Side-chain preferences of a minibinder against an EthD family reductase

A helical phenylalanine stood at the centre of the site studied on this EthD family reductase from the Rhodococcus erythropolis group. Hydrophobic strand residues lay to one side of it and an aspartate beside it, while two helices of a 75-residue minibinder lay across the surface. All structures and binding effects described here were computed, and none has been tested by experiment.

Target sequence: MIKLVSMWRHNPELGAQMSDEHYFQRHTPMALSLLSEIPGFLKYTQNSVVAHSVHRENSPEPEERDPEFHTMLELYFTDEDAVNQLFSKPEMARLFDDHPNFQDYQADPSMSVYIVRERVALERGIDGSLMIPTSSNSIPGRSEPV

Starting binder: MSEDDLERKAAEAFMEFLAERVEGGDEDSLRRVLYSIQLYLLFLRLMNRKNPEPRERLREFYDEVKRRYEEKKRR

Co-folded model of the target and the binder:
Amino acid sequence: MIKLVSMWRHNPELGAQMSDEHYFQRHTPMALSLLSEIPGFLKYTQNSVVAHSVHRENSPEPEERDPEFHTMLELYFTDEDAVNQLFSKPEMARLFDDHPNFQDYQADPSMSVYIVRERVALERGIDGSLMIPTSSNSIPGRSEPV
Amino acid sequence: MSEDDLERKAAEAFMEFLAERVEGGDEDSLRRVLYSIQLYLLFLRLMNRKNPEPRERLREFYDEVKRRYEEKKRR
């Protein structure tokens, strides 16, 4: 599984509300249309920063300042081939060109992108039970390895 | 169609999509185009693709747009 994390600040010419409206109402539908065509696409989350404070070296009091980013996305794919399929689509041209309409394209730095390896240490199931996610056959000696 | 062919066509589509804006663009339009090219290059870099041709073409496109941007900015 490959997880892509990206974050950016709002377009200051539009402000927070208008940047978010463009992202959710204009940009997102185009992205969903392309993602839905990728069998290896798993999940797309969109995260808005609602609170932020910063640790201060040699001080017990945290620092309150404007966050380094306002919005963060997470994209989940089965593997690298699924990610490559997305970015090889010609229709991505419209998505790349749309970013200045909701991002601070003049900032330095502006947008950051990370490829991460997610490890789920503990999870609560929909039935309320806590579990440590593992591969279906990762524990030797189970009666039904998967 | 091969995976390399798809990557090439995607980069070509991107550059064609932006070409008219580049030719008629004012300073702000060119700055936005430069940002869009940088985002594409950023993702291609992260994917570490074996075929360098799409990145090389996009970098050349960036350089062309940047020259126009700097000319507009100087006035």

Each candidate carried two replacements in the binder and was compared with the parent, the best design up to that point. The parent was retained unless stated otherwise.

The first candidate combined Glu3Tyr, in the first helix, with Arg49Glu, in the loop after the second, and its predicted binding was much weaker. Glu3 had lain near the like-charged target Asp81, and Arg49 had hydrogen-bonded to target Asn84. No reliable pose emerged, but losing that bond may have outweighed any relief of repulsion.

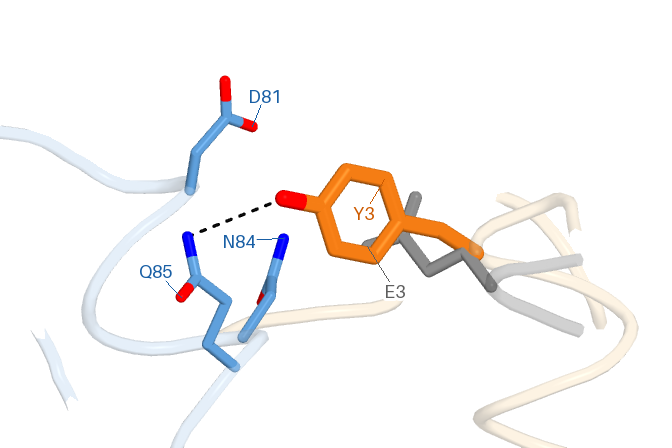
Glu3Tyr near target Asp81, Asn84 and Gln85, with the old side chain gray, the new one orange and target residues blue. Dashes in these pictures mark polar contacts in a single prediction; the text goes by what most predictions agree on, which may be fewer bonds.

Arg32Leu with Phe43Tyr, both in the second helix, underperformed in silico. Leu32 still touched target Pro100 and Tyr105 but lacked arginine's hydrogen bond to Asn101. Phe43 had sat among target Leu4, Phe87, Phe96, Met111 and Val113, whereas tyrosine lost Leu4 and Met111. Its hydroxyl may have suited this nonpolar pocket poorly.

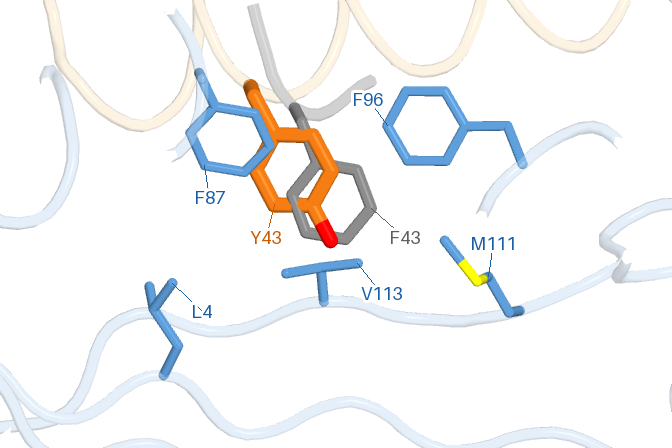
Phe43Tyr among target Leu4, Phe87, Phe96, Met111 and Val113.

Ala13Pro in the first helix and Leu39Ile in the second were together predicted to destabilize the complex. Position 13 stayed against target Pro90, while position 39 kept target Met111 and exchanged His99 for Phe96. Proline cannot donate a backbone hydrogen bond and may have strained the helix.

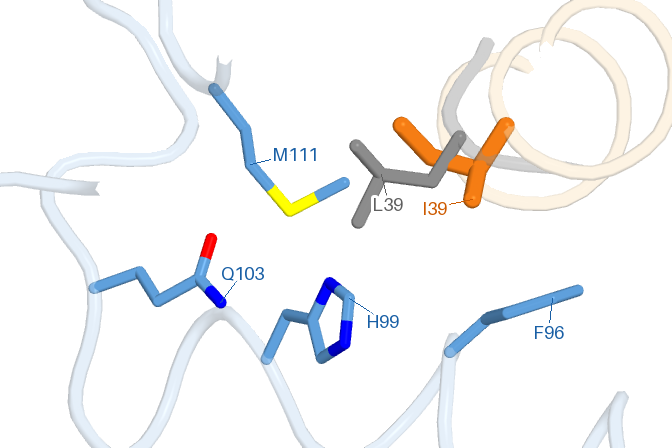
Leu39Ile beside target Phe96, His99, Gln103 and Met111.

For Leu6Met, in the first helix, with Phe43Trp, the predicted effect was negative. Leu6 had only grazed target Ser88, and methionine found no lasting partner. Tryptophan, like tyrosine, lost target Met111, suggesting that the pocket fitted the smaller phenyl ring better.

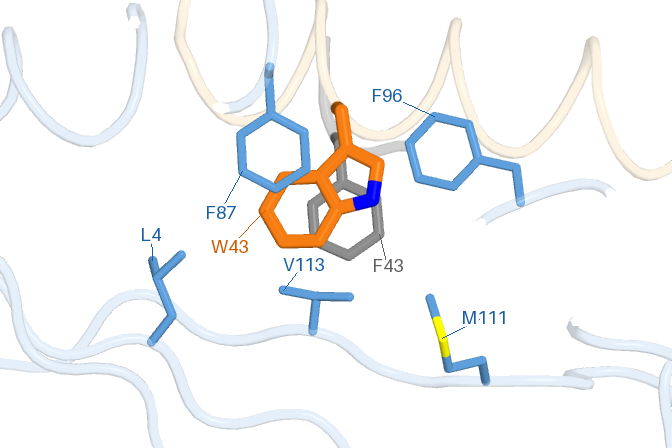
Phe43Trp among target Leu4, Phe87, Phe96, Met111 and Val113.

Phe14Val, in the first helix, with Arg49Pro was predicted to be severely damaging, and the binder could not be placed with confidence. Valine probably could not cover target Ala93 and Phe96 as the ring had, and proline could not reproduce arginine's bond to target Asn84.

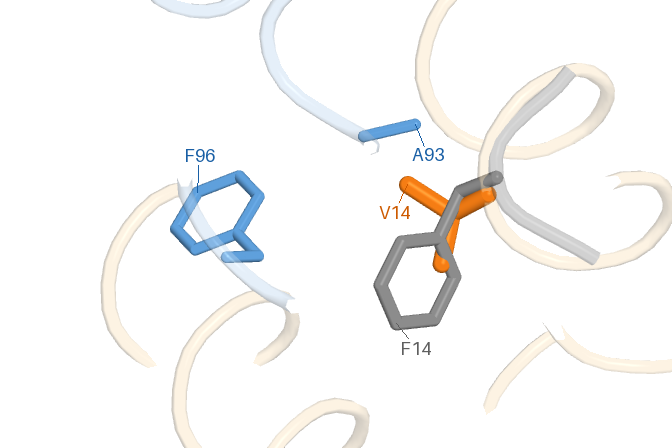
Phe14Val laid onto the parent's pose, beside target Ala93 and Phe96.

The first-helix pair Glu7Leu and Leu18Lys gave weaker predicted binding. Leu7 turned a marginal contact with target Ser88 into steady packing, and Lys18 added a salt bridge to target Asp97, which leucine had simply rested against. These apparent gains left the outcome unexplained, although binder Ser36 lost its hydrogen bond to the backbone of target Phe96.

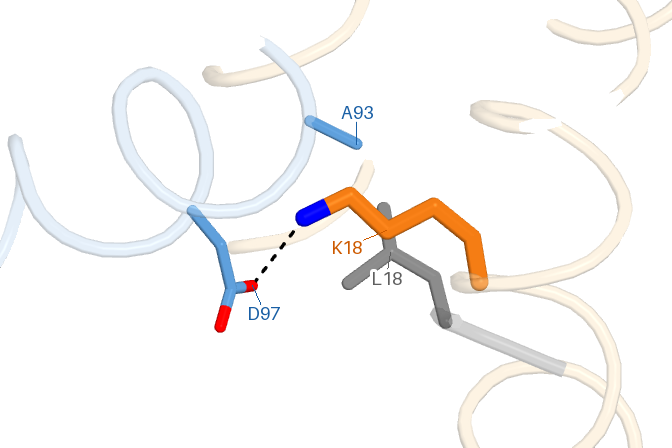
Leu18Lys beside target Ala93 and Asp97.

A candidate carrying Tyr40Phe and Leu42Phe in the second helix underperformed badly in silico. The original residues had packed against target Phe96 and Val113, respectively. A lost hydroxyl or crowding by the new ring at 42 could have been responsible, but no dependable pose was available to distinguish them.

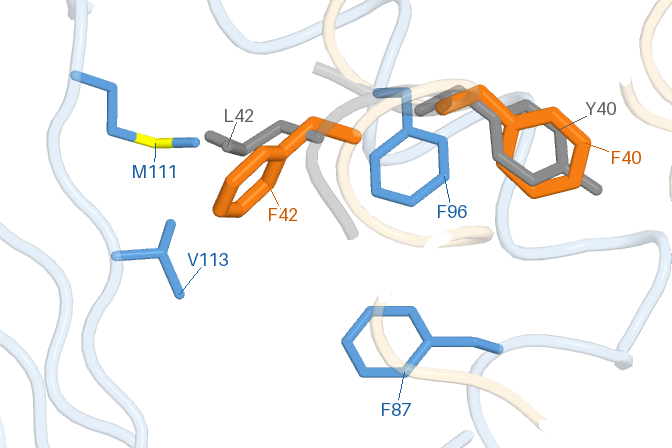
Tyr40Phe and Leu42Phe near target Phe87, Phe96, Met111 and Val113.

Predicted binding was weaker with Glu3Leu and Leu6Tyr. Leu3 removed the charge near target Asp81 and settled against Asn84, while Tyr6, like leucine, scarcely reached target Ser88. The contacts did not account for the decline.

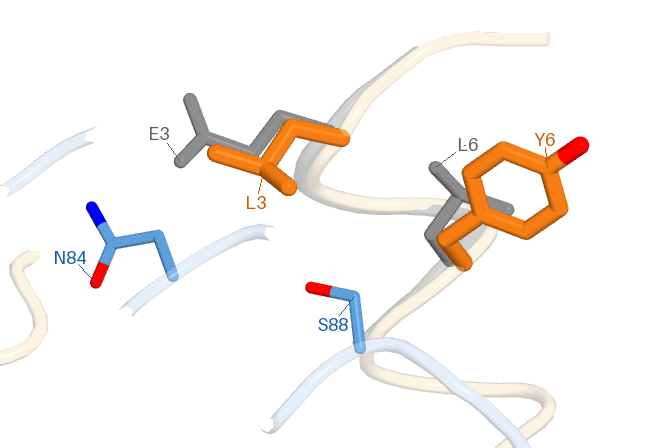
Glu3Leu and Leu6Tyr near target Asn84 and Ser88.

Phe14Leu and Arg32Ala were jointly predicted to destabilize the complex greatly, leaving its pose uncertain. Both shortened a contacting side chain, presumably reducing cover of target Ala93 and Phe96 on one side and Pro100 and Tyr105 on the other. Alanine also could not bond to target Asn101.

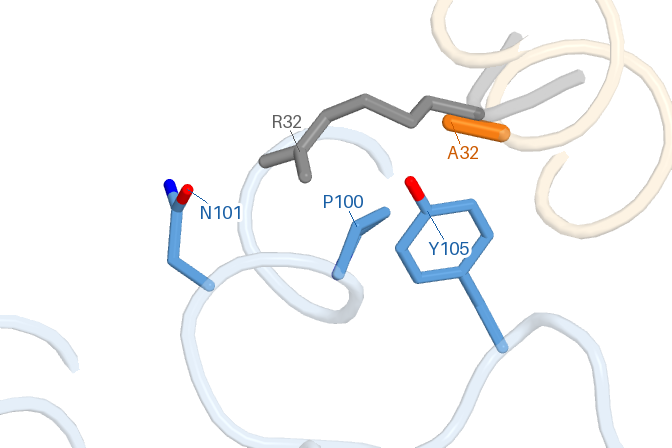
Arg32Ala near target Pro100, Asn101 and Tyr105.

Phe17His, in the first helix, with Leu39Tyr was predicted to be advantageous, and this candidate became the parent. His17 kept phenylalanine's packing on target Ala93 and Asp97, lost Arg94, and hydrogen-bonded to Asp97, a natural partner for a polar ring. Tyr39 retained target His99 and Met111, added Phe96 and Val113, and bonded to Ser6. Either replacement could have supplied the gain.

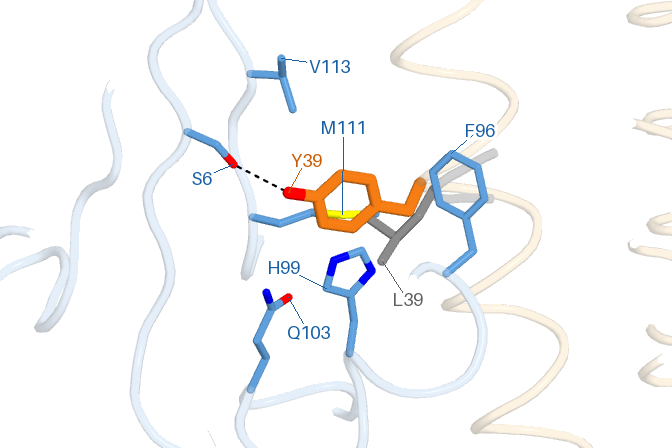
Leu39Tyr among target Ser6, Phe96, His99, Gln103, Met111 and Val113.

With Tyr39Val and Leu46Val, both in the second helix, predicted binding was much stronger, and both were carried forward. Val39 gave up tyrosine's added contacts, keeping target His99 and Met111, so the bond to target Ser6 appeared dispensable. Val46 touched target Ile115 as well as Val113. Binder Leu42 also reached target Met111, and binder Ser36 moved its hydrogen bond from target Phe96 to Asp97. The smaller side chains may together have let the helix seat better against the strands.

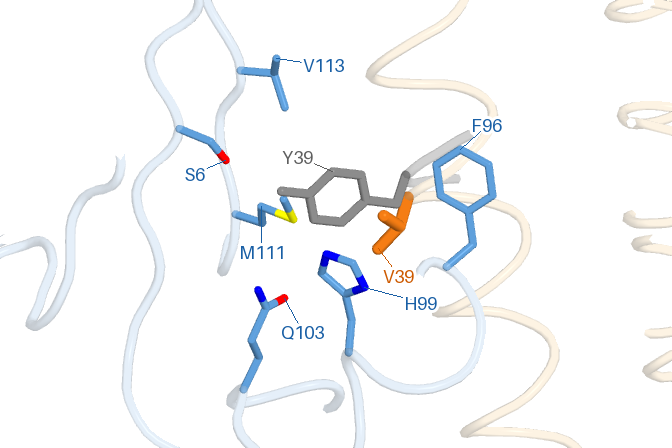
Tyr39Val among target Ser6, Phe96, His99, Gln103, Met111 and Val113.

Arg32Ala with Tyr35Phe, also in the second helix, had a strongly negative predicted effect. Arg32 lost its contacts with target Pro100, Asn101 and Tyr105, and a salt bridge to target Glu13 present in this parent. Tyr35 had bonded to target Gln103 and packed on His99, Pro100, Tyr105 and Ser110. Ala32 instead met target Phe96, and Phe35 only Phe96 and His99, suggesting that the helix had shifted without its polar anchors.

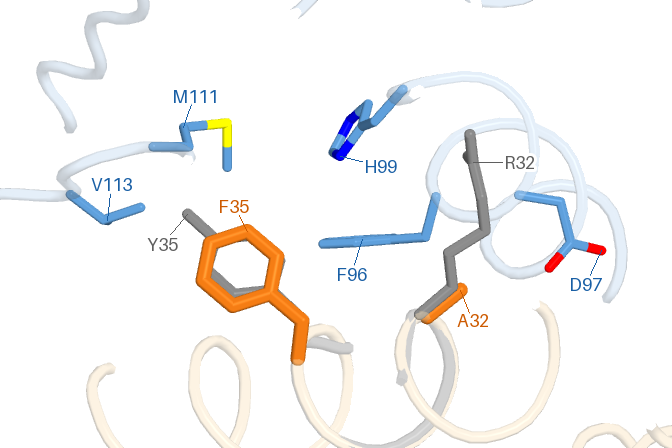
Tyr35Phe and Arg32Ala, with the parent laid onto the new pose, near target Phe96, Asp97, His99, Met111 and Val113.

The combination of Glu7Arg and Ala10Tyr in the first helix was predicted to be highly damaging, and yielded no trustworthy pose. Glu7 had hardly met target Ser88, but Ala10 had packed directly on it, perhaps leaving no room for a ring.

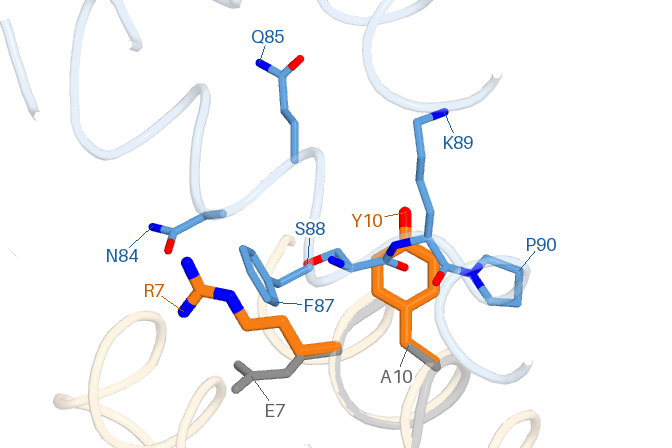
Ala10Tyr and Glu7Arg laid onto the parent's pose, near target Asn84, Gln85, Phe87, Ser88, Lys89 and Pro90.

Arg32Ile with Phe43Tyr fell far short of the parent in silico. The pose was unresolved, but isoleucine could not preserve arginine's polar bonds to target Glu13 and Asn101, and tyrosine again brought a hydroxyl to the hydrophobic pocket around target Phe87.

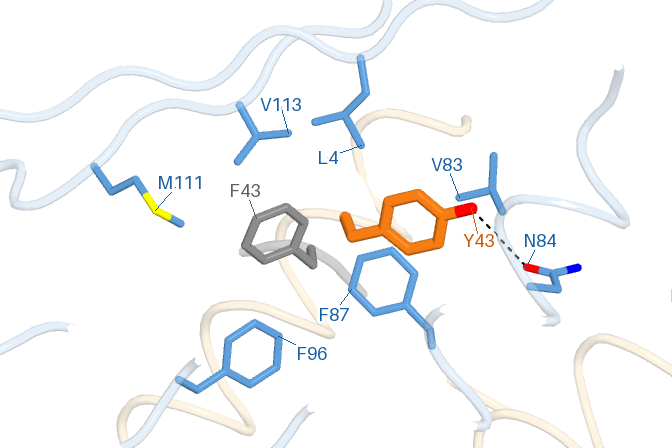
Phe43Tyr among target Leu4, Val83, Asn84, Phe87, Phe96, Met111 and Val113.

Leu18Phe and Arg32Lys were together predicted to stabilize the complex, giving a new parent. Phe18 offered a broader surface to leucine's former partner, target Asp97. Lys32 kept the packing on target Pro100 and Tyr105 without the bonds to Glu13 and Asn101, so length and positive charge may have mattered more than those particular bonds. Binder Ser36 and Val39 also regained contact with target Phe96.

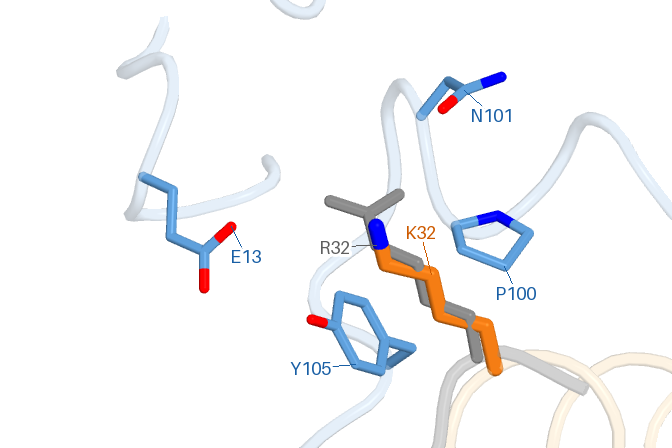
Arg32Lys near target Glu13, Pro100, Asn101 and Tyr105.

For Phe14Leu with Arg31Tyr, in the second helix, predicted binding was far weaker. Leu14 kept target Ala93 but lost Phe96. Tyr31 packed on target Tyr105 and Gln106 but lacked arginine's hydrogen bond to the Tyr105 backbone. Either loss could have contributed, although every candidate with a smaller residue at 14 had fared very poorly.

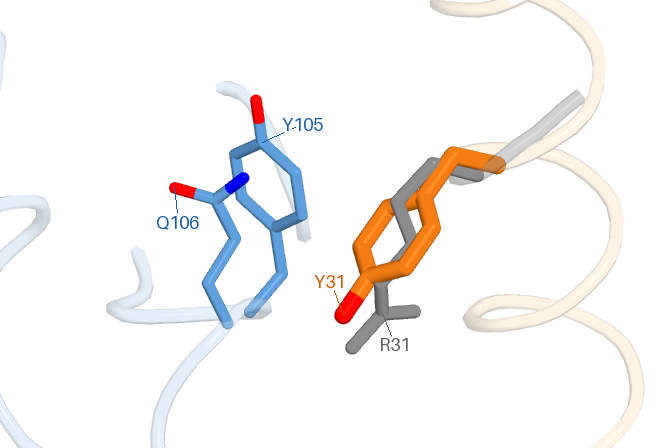
Arg31Tyr beside target Tyr105 and Gln106.

The best design overall carried Phe17His, Leu18Phe, Arg32Lys, Leu39Val and Leu46Val. Its interface was modelled with confidence, and it greatly outperformed the starting binder in silico.

Final binder: MSEDDLERKAAEAFMEHFAERVEGGDEDSLRKVLYSIQVYLLFLRVMNRKNPEPRERLREFYDEVKRRYEEKKRR

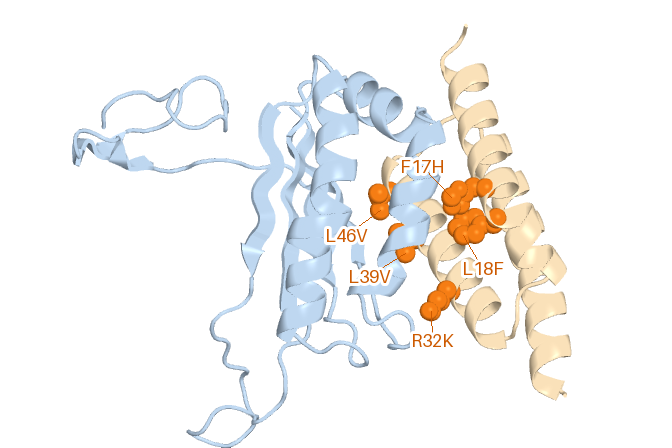
The final complex, with the target pale blue, the binder pale orange and side chains differing from the start as orange spheres.

Because replacements came in pairs, preferences at single positions remained inferences. The predictions favored a hydrophobic core around target Phe96, with phenylalanine at binder positions 14 and 43, Tyr40 and Leu42 retained, and compact valines at 39 and 46 facing target Met111, Val113 and Ile115. Target Asp97 was best met by binder His17 and Phe18, alongside a salt bridge from Arg21. At the edges, the models favored binder Arg31, a long basic residue at 32 and Tyr35 against target residues 99 to 110, with binder Arg49 bonding to target Asn84. They disfavored candidates with bulk at binder position 10, proline at 13, smaller residues at 14, nonpolar residues at 32 or larger rings at 43, as well as those lacking the hydrogen-bonding groups at 31, 35 and 49.